# Substitutions in a minibinder against a Streptomyces lectin domain protein

The target was a bulb-type lectin domain-containing protein from Streptomyces.

Target sequence: MTSKPKGKLMRTLMVGAAVLASLTLTTSAHAAAGSDHLNAGEALYPGQSISNETASGLTTLTMQDNGDLVLQASDGRVCWHSNTTTGFYAIYQSDDNFVVYDQGNHPVWASGTQGDGGDTTNVNMYGQVWVGEDEITGGYCVQ

Starting minibinder sequence: MAEVDPEEAALEIIEVLFGSREAFIEEFLEVMRRYRGRYREQEEVKEFWKRIIREFLAEYDGIEDVDDRTALRILLILAKFAIENQ

Structure prediction before any mutation:
């Protein structure tokens, strides 16, 4: 048995320190390629993505040229997709809905999360996609 | 700057800082669930975990100035461990 600090003390310390926030400057709805999140009014156009590093490498959510919004692990495995063929852009809206629209601006897929709270859509370090406070992909895209 | 083997460091954190695999998994998953879905809070939790990792390595192993990439690598290994063993 080591004489090092016990886990109870570290539990209290970790929870108590998690509230610090930082200010960021965001620009208008241009695509956030290379970022891990979309703020309200930000979109992914064909070929654009958000991504985050996970234990198995970079996990990426891409608005593909073929009209599908696709979450892939670093080896290219599809973990989740909108299953659309006519999607043109995917946008996180100020109402907390994440929506894929076609070129005529008709919705072809939506997360259905409007009003559930939150201010971003992101890919996290566990390989999940969150729309506001709703996890929409049902698993860990690190397989 | 001393070299850090991220896998060895992760195992050391689990056994020494948390005291057991079960204690680590419980704490890690509780924090993950508590701060889900709020991006800025998730970023703060990520930075908090990296600070804990750096502080542990400095205090326990005498390894100071662990860079951000190495601390992140250790954190990702810890996260994978918790996910795979829940």
């Amino acid at each position: 048995m080591t004489s090092k600090p016990k886990g109870k003390l570290m539990r209290t310390l970790m929870v108590g320190a998690a509230v610090l926030a930082s200010l960021t400057l965001t620009t208008s709805a241009h695509a956030a390629a290379g970022s891990d999140h979309l703020n309200a009014g930000e979109a992914l156009y064909p070929g654009q993505s958000i991504s985050n590093e996970t234990a198995s490498g970079l996990t990426t959510l891409t608005m593909q040229d073929n009209g599908d919004l696709v979450l892939q692990a670093s080896d290219g495995r599809v973990c989740w997709h909108s299953n659309t063929t006519t999607g043109f852009y995917a946008i996180y809206q100020s109402d907390d809905n994440f929506v894929v629209y076609d070129q005529g601006n008709h919705p072809v897929w939506a997360s259905g999360t409007q009003g559930d709270g939150g201010d971003t859509t992101n890919v996290n370090m566990y390989g999940q996609v969150w729309v506001g406070e709703d996890e929409i992909t049902g698993g860990y895209c690190v397989q | 700057m001393a070299e850090v083997d991220p896998e060895e460091a992760a195992l050391e954190i689990i056994e020494v800082l948390f005291g057991s695999r079960e204690a680590f998994i419980e704490e890690f998953l509780e924090v993950m669930r508590r701060y889900r879905g709020r991006y800025r809070e998730q970023e703060e939790v990520k930075e908090f975990w990296k600070r804990i990792i750096r502080e542990f390595l400095a205090e326990y192993d005498g390894i100071e100035d662990v860079d951000d990439r190495t601390a992140l690598r250790i954190l990702l290994i810890l996260a994978k461990f918790a996910i795979e063993n829940q």

All structures were generated computationally, and effects on binding were predicted from those interfaces rather than measured.

## 1. R38D

The substitution R38D increased predicted affinity and became the baseline, the design on which further changes were made. In a binder loop, Arg38 had formed a salt bridge with target Glu133. Aspartate instead lay against target Gly118, near the like charges of Asp119 and Glu133, which would ordinarily be unfavorable. A new hydrogen bond from binder Gln42 to target Asn122 may have compensated.

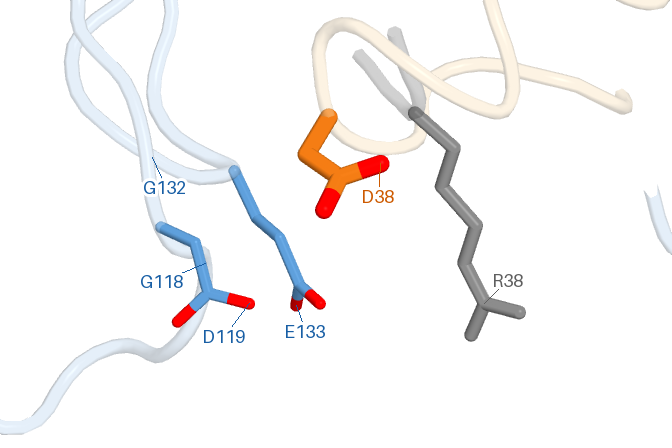
R38D, with the old side chain gray, the new one orange, and target Gly118, Asp119, Gly132 and Glu133 blue. Dashes in these pictures mark polar contacts in a single prediction; the text follows the consensus of the predictions, so the two can differ.

## 2. E59Y

E59Y left predicted affinity about the same, and the baseline stood. Glu59, in binder helix 3, had only grazed the target's N-terminal segment, whereas tyrosine rested against target Met10. The binder shifted, bringing its Phe18 and Glu27 to target Arg11 but separating its Tyr35 from target Leu20. These changes may have offset one another.

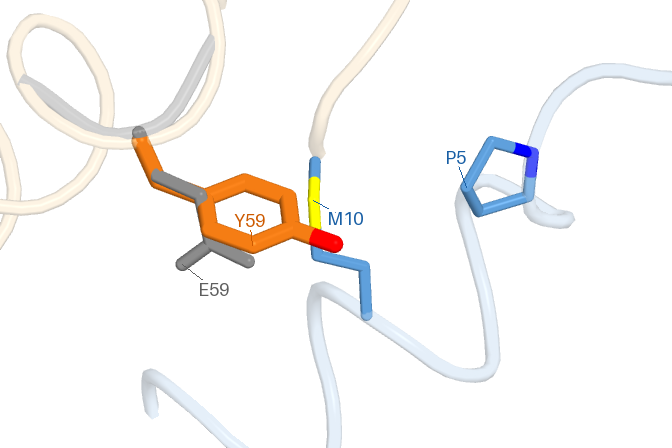
E59Y beside target Pro5 and Met10, with the old binder laid onto the new pose.

## 3. L76Y

L76Y came out far behind in the prediction and was dropped. Leu76, in binder helix 4, had nestled against target Glu53, Thr54, Ala55 and Met125. With tyrosine, the binder could not be placed reliably. The larger, rigid ring probably did not fit the space leucine had occupied.

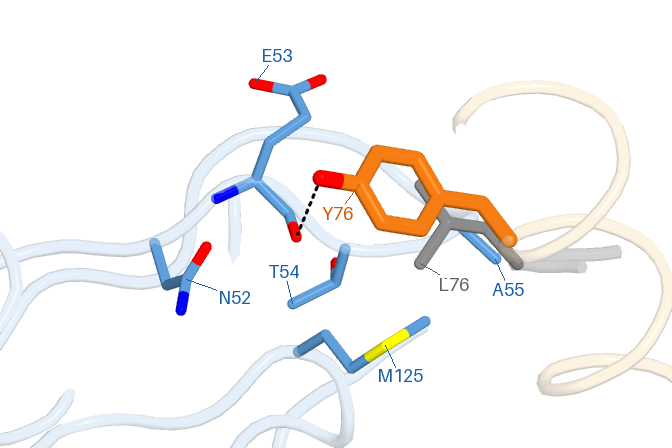
L76Y among target Asn52, Glu53, Thr54, Ala55 and Met125.

## 4. E59N/R69Y/L76M

Predicted affinity decreased with E59N/R69Y/L76M, so the baseline was retained. The pose shifted, although binder Met76 kept leucine's partners. In helix 4, binder Arg69 had formed a salt bridge with target Glu53, which neutral tyrosine could not preserve, and binder Asn59 found no lasting contact. The lost bridge was a plausible cost, but no substitution was isolated.

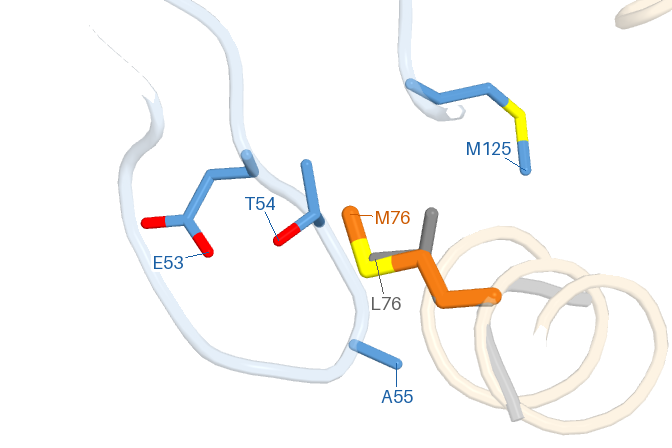
L76M with target Glu53, Thr54, Ala55 and Met125.

## 5. E41K

E41K was expected to enhance affinity and joined R38D in the baseline. Neither side chain at this helix 3 position touched the target consistently. Elsewhere, binder Asp38 settled against target Glu133, and binder Arg73 gained a hydrogen bond to the backbone of target Ala55. The benefit seemed indirect, perhaps from removing a negative charge from a binder facing an acidic site.

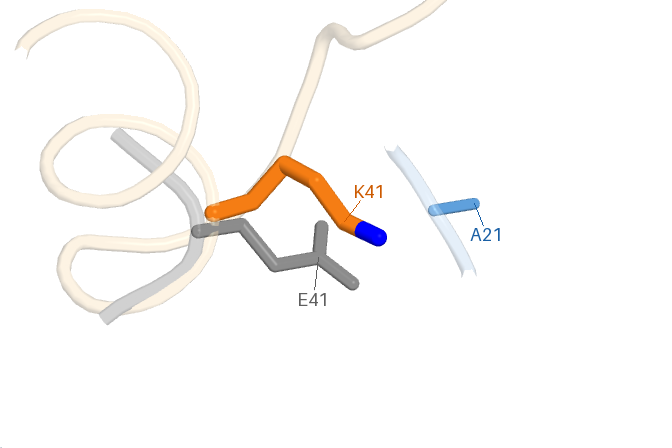
E41K shown with target Ala21.

## 6. L76T

With L76T, predicted affinity decreased sharply, and the design was discarded. Threonine still reached target Ala55 and Met125 but lost Glu53 and Thr54. The binder moved, and its Asp38 gained a hydrogen bond to the backbone of target Asp119. A shorter, more polar side chain probably filled leucine's place too poorly for that bond to compensate.

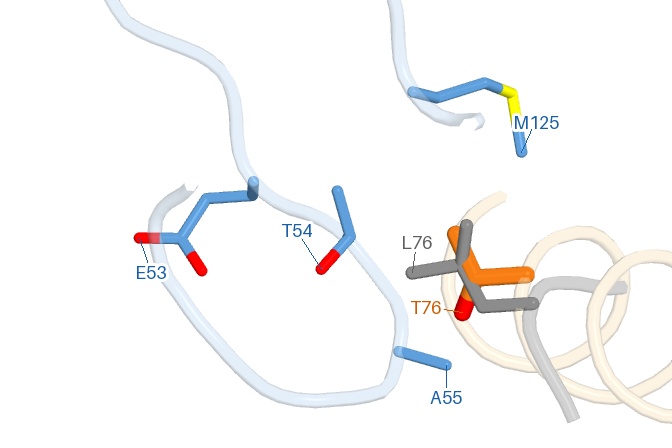
L76T beside target Glu53, Thr54, Ala55 and Met125.

## 7. E27I/E59N/I83M

The design E27I/E59N/I83M came out behind in the prediction and was set aside. Binder Ile27 and Asn59 had no stable target partners, while Met83 in helix 4 lay against target Tyr126 and Tyr140, as isoleucine had. However, binder Phe28 lost target Tyr126, and binder Asp38 lost target Gly118 and Gly132. Looser packing may explain the decline, though the responsible substitution remained unknown.

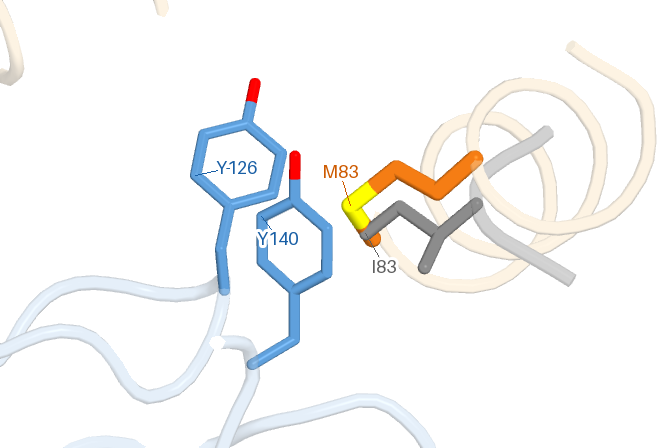
I83M next to target Tyr126 and Tyr140.

## 8. E43K

E43K made little difference to predicted affinity and was not adopted. In binder helix 3, Glu43 had sat near the like charge of target Asp36, and lysine turned this into a salt bridge. As the pose shifted, binder Lys80 gained a hydrogen bond to the backbone of target Val142, but binder Asp38 left target Gly118 and Gly132. Better local charge pairing thus brought no net predicted gain.

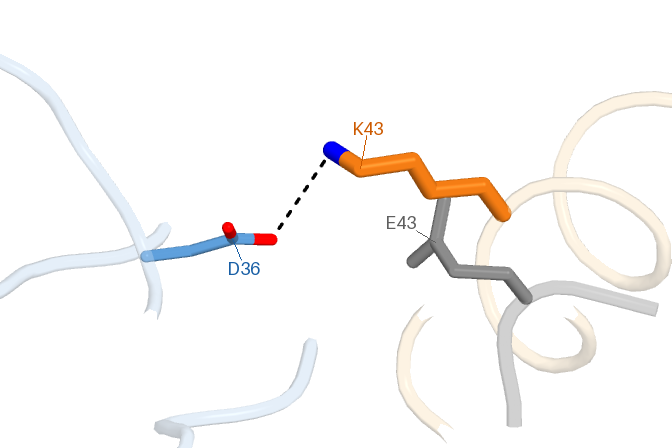
E43K with target Asp36.

## 9. E47K/R51V/K80M

E47K/R51V/K80M was expected to reduce affinity greatly, leaving the baseline in place. In binder helix 3, position 47 still lacked a steady partner and position 51 still only brushed target Thr12. Met80 in helix 4 kept lysine's contact with target Ala55 and added Val142. The binder shifted, its Met32 reaching target Met125 and its Asp38 leaving target Gly118 and Gly132. These contacts did not readily explain so large a decline.

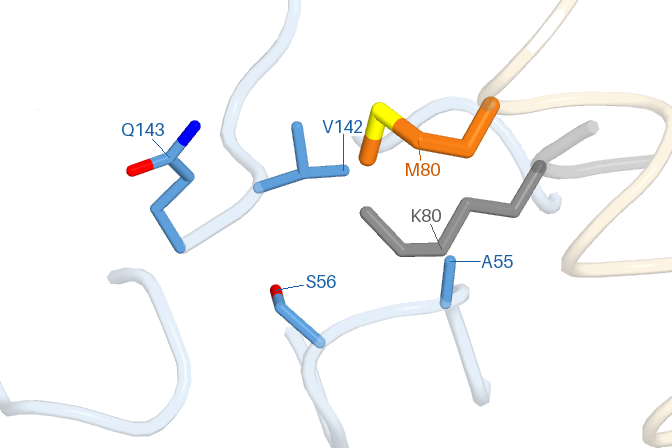
K80M among target Ala55, Ser56, Val142 and Gln143.

## 10. K46I

Predicted affinity decreased steeply with K46I, which was rejected. Lys46 in binder helix 3 had lain against target Met125, and the variant gave no dependable binding arrangement. Lysine offers a long, flexible hydrocarbon stretch as well as a charge, and shorter, branched isoleucine may have been unable to reproduce that fit.

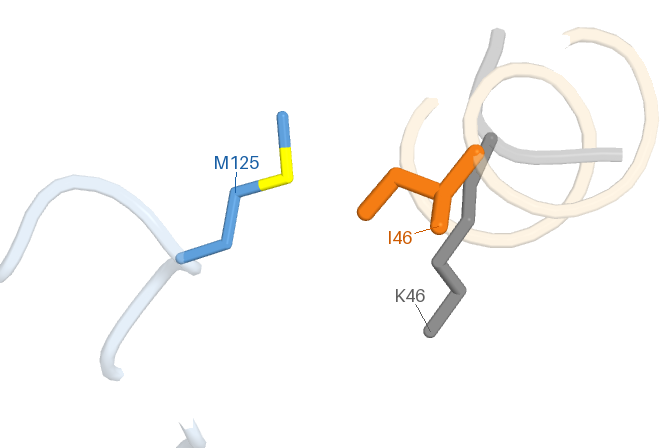
K46I beside target Met125.

## 11. F48Q/K80A/I83G

F48Q/K80A/I83G finished far behind in the prediction and was not kept. Binder Phe48 had contacted target Leu13, Gly16 and Leu20; in helix 4, Lys80 had met target Ala55, and Ile83 target Tyr126 and Tyr140. The variant's placement was uncertain. Glycine removes side-chain packing and tends to destabilize helices, making I83G a reasonable but unproven suspect.

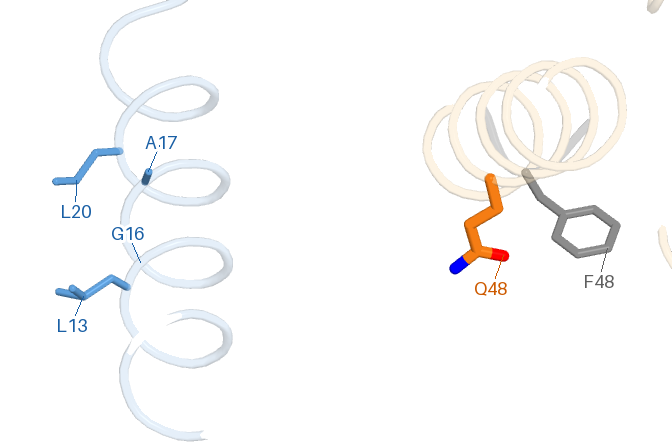
F48Q with target Leu13, Gly16, Ala17 and Leu20.

## 12. Y39L

Y39L was expected to reduce affinity, so tyrosine stayed. In binder helix 3, Tyr39 had hydrogen-bonded to target Asp36 and His37 while also lying against Thr120 and Asn122. Leucine preserved the packing except at Asp36, but its side chain could form no hydrogen bonds. Binder Arg73 also lost its bond to target Ala55. The site appeared to favor a polar group alongside hydrophobic bulk.

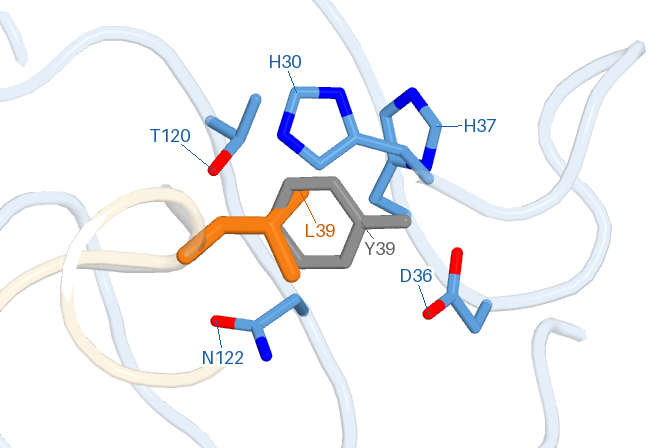
Y39L among target His30, Asp36, His37, Thr120 and Asn122.

## 13. K41L

K41L came out about level in the prediction, and the baseline kept lysine. Neither residue engaged the target steadily, although binder Asp38 lost its contact with target Gly118. Since neutral leucine served about as well, the gain in design 5 probably owed more to removing glutamate than to adding a positive charge.

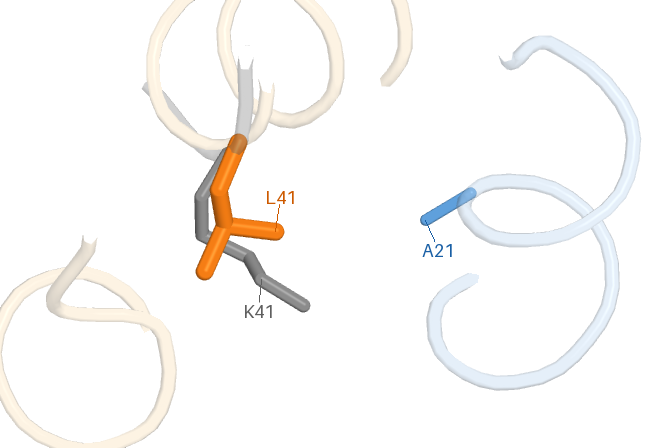
K41L shown with target Ala21.

## 14. R40K/K46R/F48L

A large decrease in predicted affinity followed R40K/K46R/F48L, and these helix 3 substitutions were dropped. Binder Arg46 still met target Met125, but Lys40 lost arginine's faint contact with target Leu25 and Thr27, and Leu48 lost phenylalanine's packing. The hydrogen bonds from binder Gln42 to target Asn122 and binder Arg73 to target Ala55 also disappeared. Conservative changes proved costly together, with their separate shares unresolved.

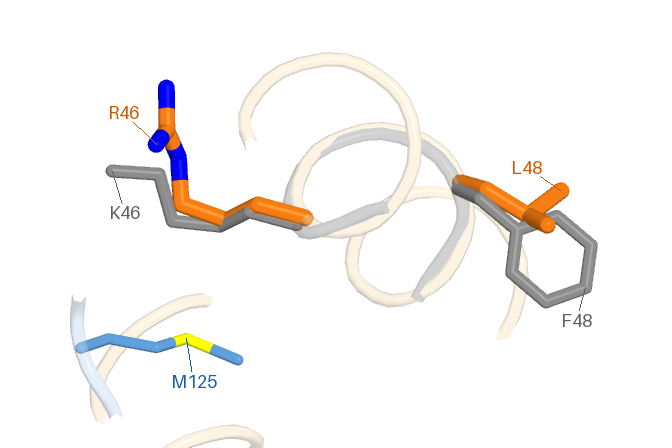
F48L and K46R with target Met125, the old binder laid onto the new pose.

## 15. E47K

Predicted affinity was essentially unchanged by E47K, and the baseline stood. Neither glutamate nor lysine at this helix 3 position had a lasting target contact. This suggested that the decline in design 9 arose from R51V, K80M or the combination, rather than from this charge reversal alone.

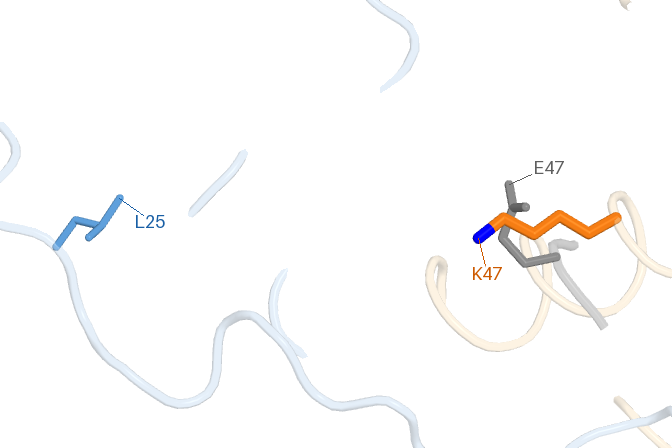
E47K shown with target Leu25.

## 16. V16P/G37D/I52L

V16P/G37D/I52L fell far behind in the prediction and was discarded. Binder Val16 had skimmed target Lys6, binder Gly37 had skimmed target Trp130 and Glu133, and binder Ile52 had rested on target Leu13. No reliable complex emerged for the variant. Proline may have disrupted helix 1, or aspartate may have strained the loop near an acidic target residue; neither possibility was tested separately.

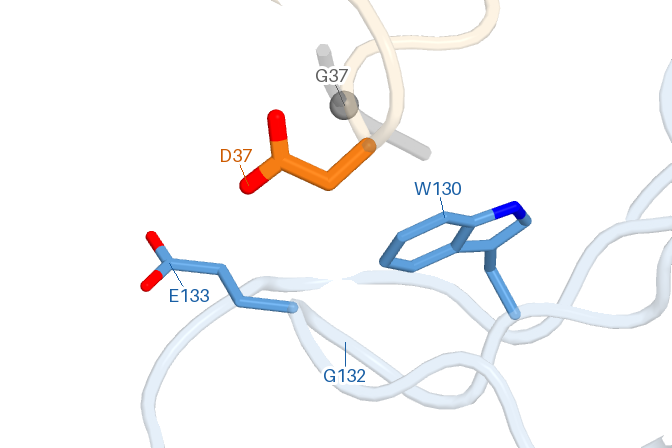
G37D beside target Trp130, Gly132 and Glu133.

## 17. Y39P

Y39P was expected to reduce affinity severely and was not carried forward. The binder's position on the target became uncertain. Like leucine, proline could not supply tyrosine's hydrogen bonds to target Asp36 and His37. It also offers less packing surface and restricts the backbone, which may explain the larger penalty.

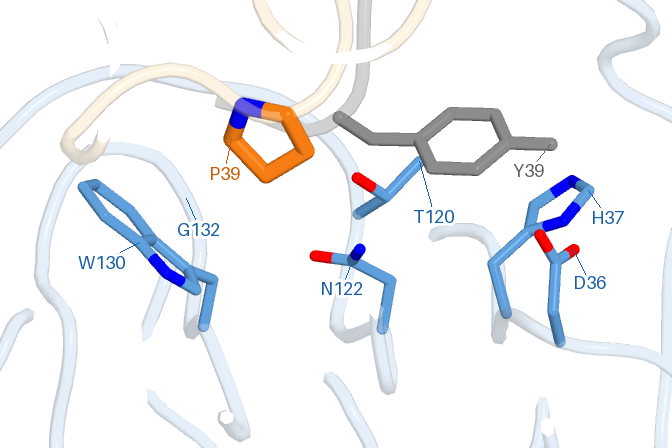
Y39P laid onto the earlier design's pose, with target Asp36, His37, Thr120 and Asn122.

## 18. M32K/F48A/Q86E

Predicted affinity increased with M32K/F48A/Q86E, which became the baseline. In binder helix 2, Lys32 kept methionine's packing against target Tyr126 and added a hydrogen bond to Tyr140. At the binder's C-terminus, Glu86 also hydrogen-bonded to target Tyr140, which glutamine had only grazed. Binder Ala48 gave up phenylalanine's contacts, so those were dispensable in this combination.

The pose shifted, with binder Arg40 gaining a hydrogen bond to target Asn39 and binder Asp38 withdrawing from target Gly118, Asp119 and Gly132. A tyrosine hydroxyl can both donate and accept hydrogen bonds, so the new partners for target Tyr140 plausibly helped, although no single substitution could be credited.

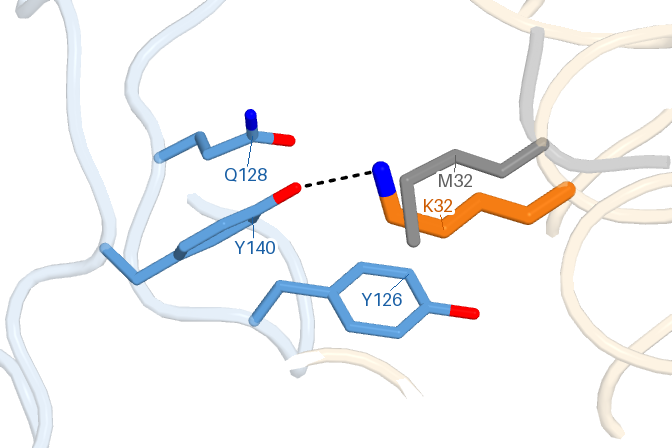
M32K with target Tyr126, Gln128 and Tyr140.

## The final design and what the target favored

The best design overall was design 18, carrying M32K/R38D/E41K/F48A/Q86E. It came out far ahead of the starting binder in the prediction, with a confidently modelled interface.

Final sequence: MAEVDPEEAALEIIEVLFGSREAFIEEFLEVKRRYRGDYRKQEEVKEAWKRIIREFLAEYDGIEDVDDRTALRILLILAKFAIENE

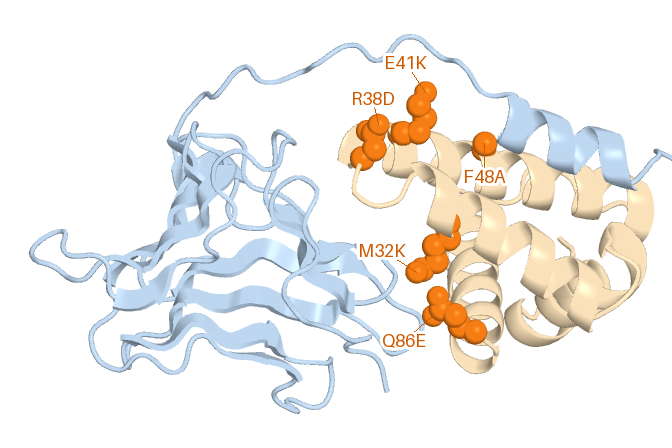
The final complex, with the target pale blue, the binder pale orange, and side chains that differ from the start as orange spheres.

The predictions favored a binder whose helix 4 laid nonpolar side chains across the target: Leu76 against target Glu53, Thr54, Ala55 and Met125, Leu75 against target Met125, and Ile83 against target Tyr126 and Tyr140. Binder position 76 appeared to need leucine's intermediate size, since tyrosine and threonine both fared far worse. In helix 3, the predictions preferred Tyr39, combining packing with hydrogen bonds to target Asp36 and His37, and the long, flexible Lys46 beside target Met125.

Around this core, they favored aspartate over arginine at binder position 38, and lysine or leucine in place of glutamate at 41. Binder Lys32 and Glu86, polar partners for target Tyr140, were favored as a set with Ala48.

The predictions argued against resizing binder Leu76, replacing Tyr39 with leucine or proline, and putting isoleucine at 46. Less directly, they cautioned against introducing proline or glycine into the binder's helices. They also gave little reason to pursue salt bridges for their own sake: adding one to target Asp36 left predicted affinity level, while a design that gave one up to target Glu133 came out ahead.